# An antibody Fv against a type II restriction endonuclease, swap by swap

Our target was a type II restriction endonuclease: MKAQNLKTACIKTLSKSELYDQREFNGVTALKNILGDENRVIETTFILRGSNVSCNASVTWYDARESHETRSEFRLYYESNPITELAVPGDNIVIGFDKKNIFTCILFKTNDEEHQGLIEQWTQIY

We started from this Fv, numbered sequentially along each chain: VH: QVQLVQSGAEVKKPGASVKVSCKASGYTFTIYDIHWVRQAPGQGLEWVGWINVRINLTFYAQKFRGRVTMTRDTSISTAYMELSRLRSDDTAVYYCARAQDTGNAFIIHYWGRGTLVTVSS VL: QAVLTQPPSVSGAPGQRVTISCTGSSSNIGAGNFVHWYQQLPGTAPKLLIYGNNNRPSGVPDRFSGSKSGTSASLAITGLQAEDEADYYCQSLDKSNDGAVFGGGTQLTVL

Backbone model:
């Protein structure tokens, strides 16, 4: 996997719901390990692997149940941008901080030789 | 054509509250965040906060936490900023503004004309 | 004491080059955040001039340029014209402010 220029990262196969219905990722342990437990907005670099196409966008890490007395449910919301507009269900996305601490999302199309197949759950990569 | 039409000027006494409206047109309101920025007479720009319209999440500048509330009504494409416990140094033009079409909420491109709020006794 | 520090004023003659500095810290520009620049003509709302450190929106002439290094950024204006007389603001994301911060502004006078 050529995402090794990220320090702490995780990978998943994108679903229809994540792309079209909600435009959010649920804050499972793998994402919480990267992003922590406080609401934050982050300027992010989006990259299409196998090309020189990239863009900068913002993402929002937030507790969707912030008003609940005992429960929290963090989500990673992302704005539509030129890279996410190229994404389809089945593509892989790698998310993490690079060596300069810039939050980075790397899209791998299903026909990219570095695509790792179906990854149904967020999985840490080292 | 993106337009942000703000409510008219307000005159308030210290201790009161003000609620400024910002009606959006020319785009799908729920896709883009709304920022509020103020400018006191003869002074610079000061970011007050923003609302992520789609997920109804607010972030407020440290200076305004506890006094500002930002809301929106998606049925009429309108954002609101309410500032409470007004002081004379809250006298300013209050702008609403929208991000550029790049997917980065911090690139503030479309600005309303501003709403003058005057706080005097 | 603005979080981003700009000179209060700069001046130049028509046709000359001026620069406007924007000095931040590790909580904003130094955290890898982009710098955006705004022009404000008298009596008007601000206008986006430069975004993402060095990109110009459509309609902004190429005599405006931006750069960023470390915790600081710079706006350069070449071929200075009378209509460039305005206030200029830098802006970046700041961690402690949970969003944007603006510089204190720079009044540009064209002599």
């Amino acid at each position: 996997m050529k995402a090794q220029n990220l320090k702490t990262a995780c990978i998943k196969t994108l679903s229809k719901s994540e792309l079209y219905d909600q435009r959010e990722f649920n804050g499972v342990t793998a994402l919480k390990n990267i992003l922590g437990d406080e609401n934050r907005v982050i300027e992010t670099t989006f990259i299409l692997r196998g090309s020189n196409v990239s863009c900068n966008a913002s993402v929002t890490w937030y507790d969707a149940r912030e008003s609940h007395e005992t429960r929290s449910e963090f989500r990673l919301y992302y704005e539509s941008n030129p890279i996410t507009e190229l994404a389809v269900p089945g593509d892989n996305i790698v998310i993490g901080f690079d060596k300069k601490n810039i939050f980075t999302c790397i899209l791998f199309k299903t026909n990219d030789e570095e695509h790792q197949g179906l990854i149904e759950q967020w999985t840490q990569i080292y | 054509q993106v337009q942000l039409v703000q409510s008219g000027a307000e005159v308030k006494k210290p201790g009161a509250s003000v609620k400024v409206s910002c009606k959006a047109s020319g785009y799908t309101f729920t896709i883009y965040d709304i920022h509020w920025v103020r400018q006191a007479p003869g002074q610079g720009l000061e970011w007050v906060g923003w609302i992520n319209v789609r997920i109804n999440l607010t972030f407020y500048a440290q200076k305004f936490r506890g006094r500002v509330t930002m809301t929106r009504d998606t049925s009429i494409s309108t954002a609101y900023m309410e500032l409470s416990r007004l002081r004379s140094d809250d006298t300013a033009v209050y702008y609403c503004a929208r991000a550029q079409d790049t997917g980065n909420a911090f690139i503030i491109h479309y600005w309303g004309r501003g709403t003058l709020v005057t706080v005097s006794s | 004491q603005a979080v981003l520090t700009q000179p209060p004023s700069v001046s130049g003659a028509p046709g000359q080059r001026v620069t406007i500095s924007c000095t931040g810290s590790s909580s904003n520009i130094g955290a890898g955040n982009f710098v955006h620049w705004y022009q404000q003509l008298p009596g008007t709302a601000p206008k986006l001039l430069i975004y993402g450190n060095n990109n110009r929106p459509s309609g902004v002439p190429d005599r405006f340029s931006g750069s960023k290094s470390g915790t600081s950024a710079s706006l350069a204006i070449t071929g200075l014209q009378a209509e460039d007389e305005a206030d200029y603001y830098c802006q970046s994301l700041d961690k402690s402010n949970d969003g944007a911060v603006f510089g204190g502004g720079t009044q540009l006078t064209v002599l």

Every structure and binding outcome here was predicted by computation, and none was measured.

## 1. Heavy I31D

With the starting design as the baseline, heavy I31D sharply lowered predicted affinity. Ile31, in the first heavy-chain loop, had only grazed target Glu79. The variant gave no reliable pose, so we had no new contacts to inspect. Heavy Asp33 already sat near that glutamate, and another negative charge may have added repulsion. The start remained our working design.

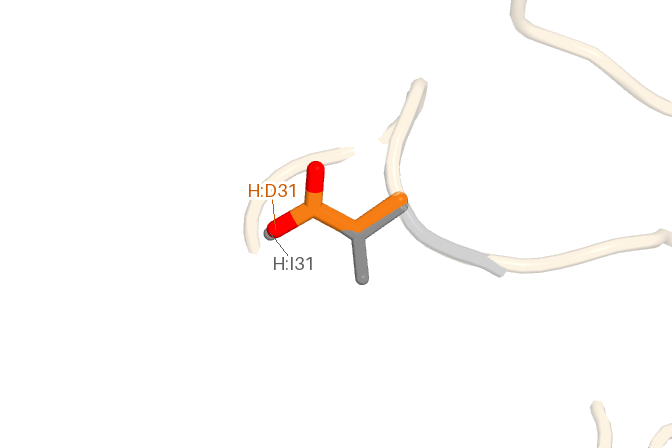
Heavy I31D laid onto the earlier pose, with the old side chain gray and the new one orange; target residues, blue in close-ups, were too distant to draw here. These views use one predicted model apiece and draw its polar contacts as dashes; only those that persist from model to model count as bonds in the text.

## 2. Heavy N52Y / light L93F

The prediction for heavy N52Y / light L93F was much weaker binding. Heavy Asn52, in that chain's second loop, had lightly touched target Thr60, Tyr77 and Glu79, while light Leu93 rested against target Glu43. The variant could not be placed with confidence. Either aromatic ring might have crowded its site, but we could not separate the two swaps, and neither was kept.

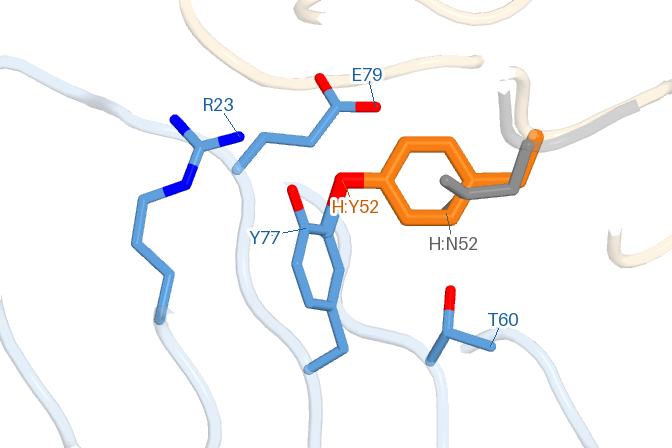
Heavy N52Y with target Arg23, Thr60, Tyr77 and Glu79.

## 3. Heavy G103D

Heavy G103D was worth a look, because it severely impaired predicted binding. Gly103, in the third heavy-chain loop, had hydrogen-bonded backbone to backbone with Ser58 on a target strand. Such a close approach may have left little room for a side chain, though no dependable pose emerged to confirm it. Glycine stayed.

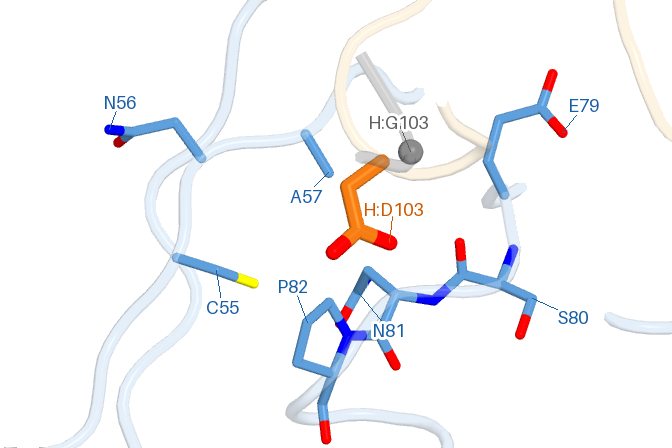
Heavy G103D laid onto the earlier pose, near target Asn56, Ala57, Glu79 and Ser80.

## 4. Heavy G103L

Next came heavy G103L, and the result was a far looser predicted binder than the working design. Again we had no trustworthy pose in which to check the bond to target Ser58. Since an uncharged side chain also failed, the likelier common problem was added bulk or the loss of glycine's backbone freedom. This swap was dropped too.

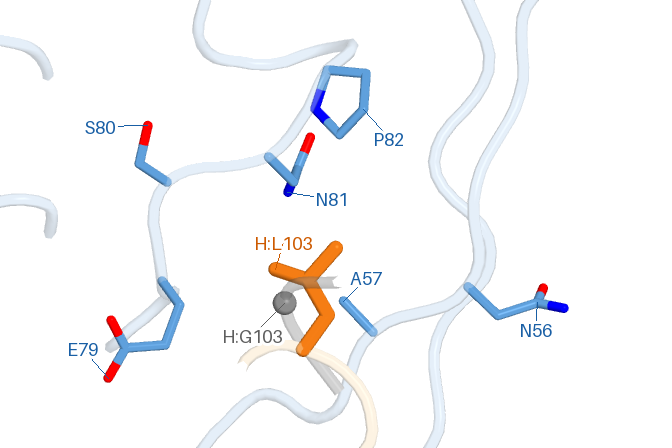
Heavy G103L with target Asn56, Ala57 and Glu79 through Pro82.

## 5. Heavy R54N / light H36N

Against the working design, heavy R54N / light H36N greatly reduced computed affinity. Heavy Arg54 had leaned on target Tyr77 while sitting near the like charge of target Arg23, and light His36 had just brushed target Glu43. Removing that repulsion was not enough to carry the pair. Perhaps the short heavy Asn54 could not reach the tyrosine, but with two swaps and an uncertain pose, the cause stayed open. Neither went forward.

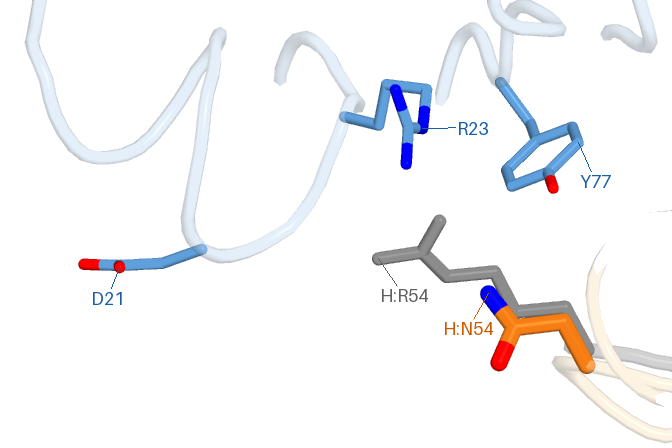
Heavy R54N laid onto the earlier pose, with target Asp21, Arg23 and Tyr77.

## 6. Heavy N104S

On this prediction, heavy N104S made binding much weaker. In the third heavy-chain loop, Asn104 had hydrogen-bonded to target Glu43 and nestled against target Ala57. Serine is also polar, but it may have been too short to do the same work. The model settled on no convincing pose, and asparagine remained.

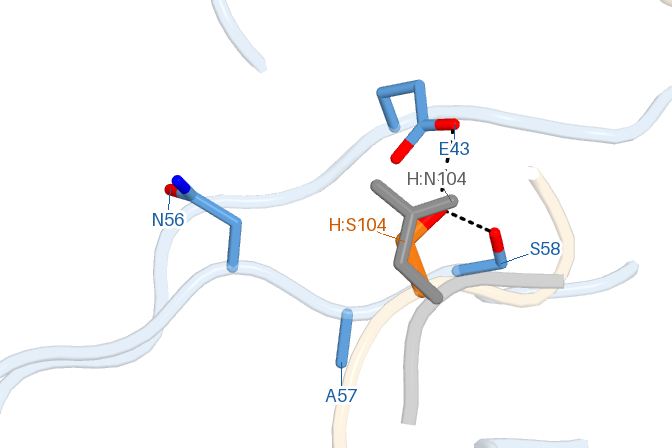
Heavy N104S with target Glu43, Asn56, Ala57 and Ser58.

## 7. Heavy L57V / heavy N104W

Heavy L57V / heavy N104W deserved attention, because it badly impaired modelled binding. Heavy Leu57 had lain against target Tyr62, which a shorter valine might not reach. Tryptophan, meanwhile, put a large ring where a compact amide had met target Glu43 and Ala57. Either swap could have been responsible, and we had no reliable pose to consult. Both were discarded.

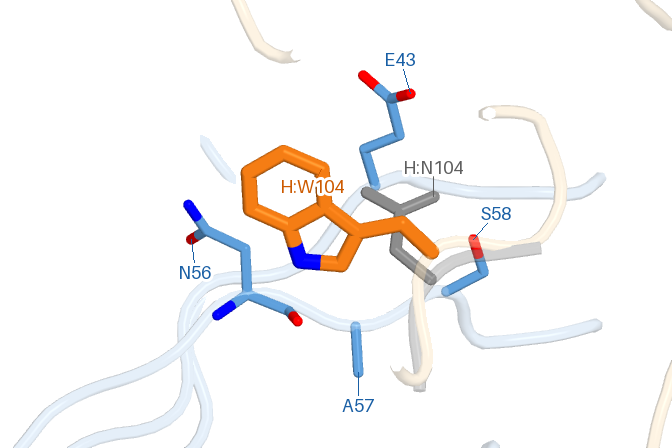
Heavy N104W with target Glu43, Asn56, Ala57 and Ser58.

## 8. Heavy N104K

This step evaluated heavy N104K, and the variant was predicted to bind far more loosely than the working design. You might have expected a salt bridge to replace the hydrogen bond with target Glu43, but no credible pose appeared. Taken with the other variants here, this suggested that the site suited asparagine's particular size and hydrogen-bonding geometry. The working design stood.

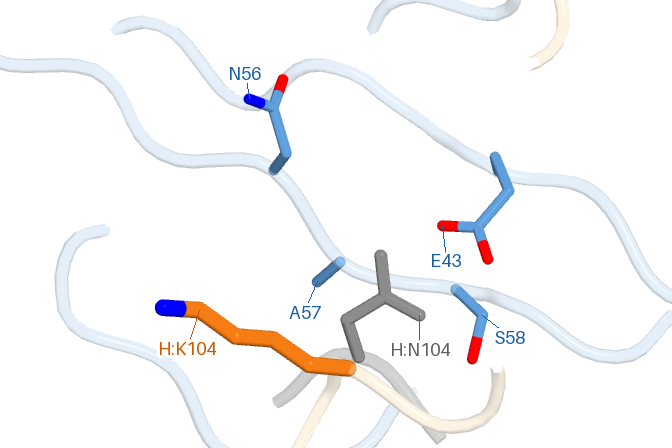
Heavy N104K with target Glu43, Asn56, Ala57 and Ser58.

## 9. Heavy F59E

Relative to the working design, heavy F59E steeply lowered expected affinity. The ring of heavy Phe59 had spread across target Asn39, Arg40 and Thr60. Glutamate could in principle have paired with the arginine, but it probably could not replace that broad, flat surface. Its pose was unresolved, and phenylalanine stayed.

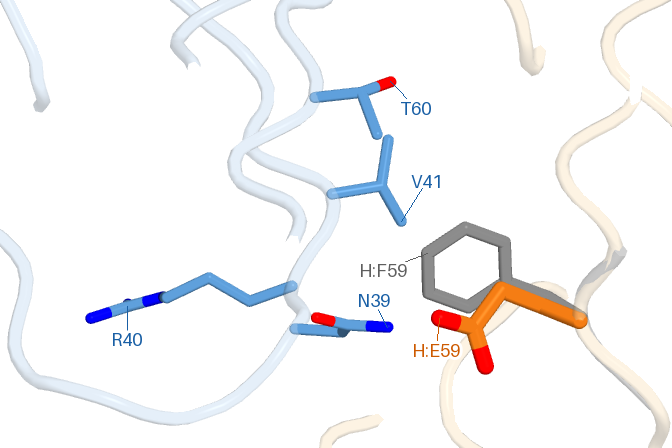
Heavy F59E laid onto the earlier pose, with target Asn39, Arg40, Val41 and Thr60.

## 10. Heavy R54W / heavy T102G

The prediction for heavy R54W / heavy T102G was stronger binding. Heavy Trp54 kept the contact with target Tyr77, removed the positive charge beside target Arg23, and hydrogen-bonded to the backbone of target Gln22.

Heavy Gly102, like the threonine before it, only skimmed the target, but its neighbour Gly103 gained a backbone hydrogen bond with target Ser80. This step alone could not divide the credit. Both swaps entered the working design.

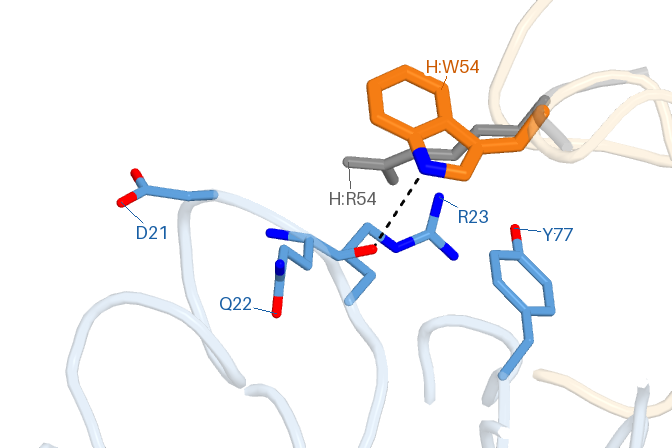
Heavy R54W with target Asp21, Gln22, Arg23 and Tyr77.

## 11. Heavy N52I

Heavy N52I was worth examining, because it improved predicted binding. By now heavy Asn52 rested on target Tyr77, and isoleucine extended that contact to target Thr60. Heavy Trp54 also settled against target Arg23, while light Leu93 took over from heavy Phe59 against target Val41.

A medium-sized hydrophobic side chain seemed to suit the threonine's methyl group and the tyrosine's ring, where the tyrosine introduced in step 2 may have been too large. Isoleucine was carried forward.

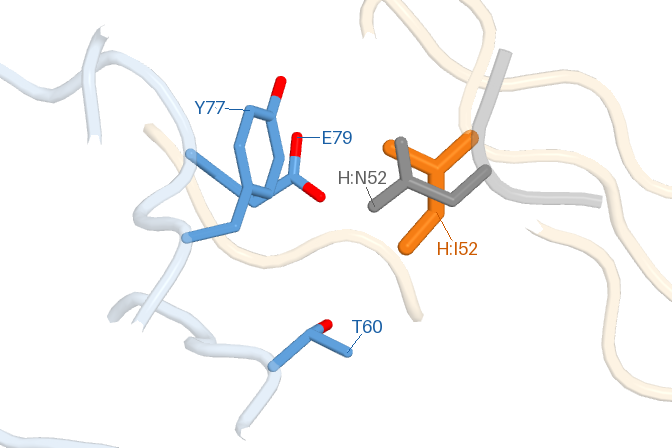
Heavy N52I with target Thr60, Tyr77 and Glu79.

## 12. Heavy G102T

Then came heavy G102T, which gave a looser predicted binder than the working design. Both residues made only glancing contact with target Asn56, Asn81 and Pro82, so the local contacts explained little. Farther away, heavy Phe59 traded target Asn39 for Val41, and light Leu93 lost its contact with that valine.

This single reversal supported a contribution from glycine itself, perhaps through the loop shape it allowed. Heavy Gly102 stayed.

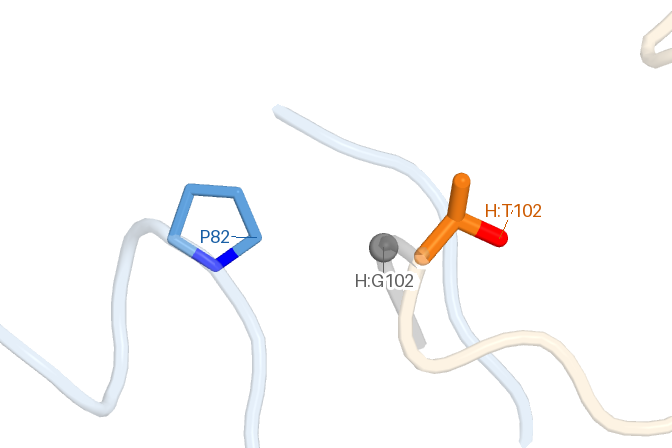
Heavy G102T with target Pro82.

## 13. Heavy W54R

With the working design as the baseline, heavy W54R greatly lowered predicted affinity. Arginine kept the contacts with target Gln22 and Tyr77 and even added a salt bridge to target Glu24. However, neither it nor heavy Ile31 now lay against target Arg23. Packing was also lost between heavy Ala105 and target Glu79, and between light Phe34 and target Glu43.

Target Arg23 seemed to prefer an aromatic neighbour to another positive charge, and one salt bridge evidently did not compensate. Tryptophan was retained.

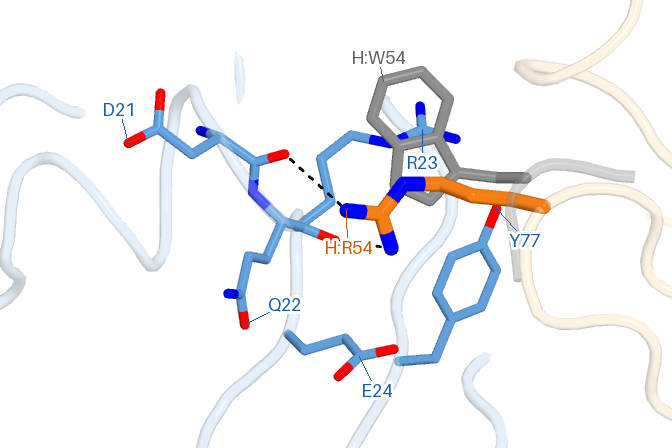
Heavy W54R with target Asp21, Gln22, Arg23, Glu24 and Tyr77.

## 14. Light D98N

On this prediction, light D98N made binding much stronger. Asp98, in the third light-chain loop, had scarcely reached target Val41. Asparagine hydrogen-bonded to the backbone of target Asn39 and Val41 and fitted against target Arg40 and Val41. The likely reason was that an amide can donate hydrogen bonds to backbone carbonyls, which a charged carboxylate cannot.

Elsewhere, heavy Phe59 regained target Val41 and light Asn33 met target Glu43, while heavy Asn104 let go of target Glu43 and Ala57. The swap was kept.

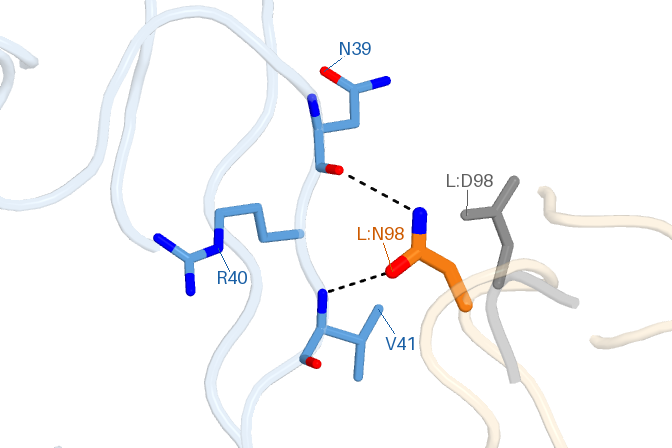
Light D98N with target Asn39, Arg40 and Val41.

## What this target wanted from a binder

The best design in the series carried heavy N52I/R54W/T102G and light D98N. It had a confidently modelled interface and was predicted to bind far better than the start.

Its sequence was: VH: QVQLVQSGAEVKKPGASVKVSCKASGYTFTIYDIHWVRQAPGQGLEWVGWIIVWINLTFYAQKFRGRVTMTRDTSISTAYMELSRLRSDDTAVYYCARAQDGGNAFIIHYWGRGTLVTVSS VL: QAVLTQPPSVSGAPGQRVTISCTGSSSNIGAGNFVHWYQQLPGTAPKLLIYGNNNRPSGVPDRFSGSKSGTSASLAITGLQAEDEADYYCQSLDKSNNGAVFGGGTQLTVL

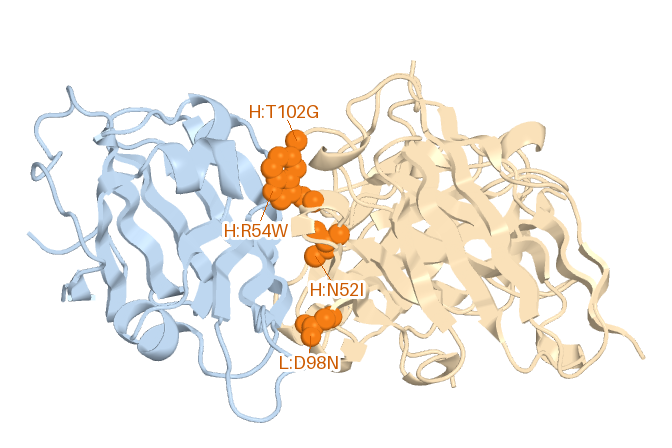
The whole final complex, with the target pale blue, the binder pale orange and the side chains that differ from the start as orange spheres.

So what did the predictions favor? In the second heavy-chain loop, they favored hydrophobic and aromatic packing: isoleucine at 52 against target Thr60 and Tyr77, tryptophan at 54 against target Arg23 and Tyr77, and phenylalanine at 59 over target Asn39, Val41 and Thr60. In the third, they favored glycine at 102 and 103, the latter pairing with the backbone of target Ser58, and asparagine at 104, which ended up bonded to target Asn56. At light 98, they favored a neutral amide that could engage the target's backbone.

Heavy Trp50 and Phe106 also covered target Val41, heavy Ile55 met target Tyr62 and Tyr77, and light Phe34 held target Glu43, though none of these was varied.

The predictions argued against acids at heavy 31 and 59 and light 98, arginine at heavy 54, added side chains at heavy 102 and 103, and replacing heavy Asn104. On this surface, they rewarded close packing and backbone hydrogen bonds over the chance of a new charge pair.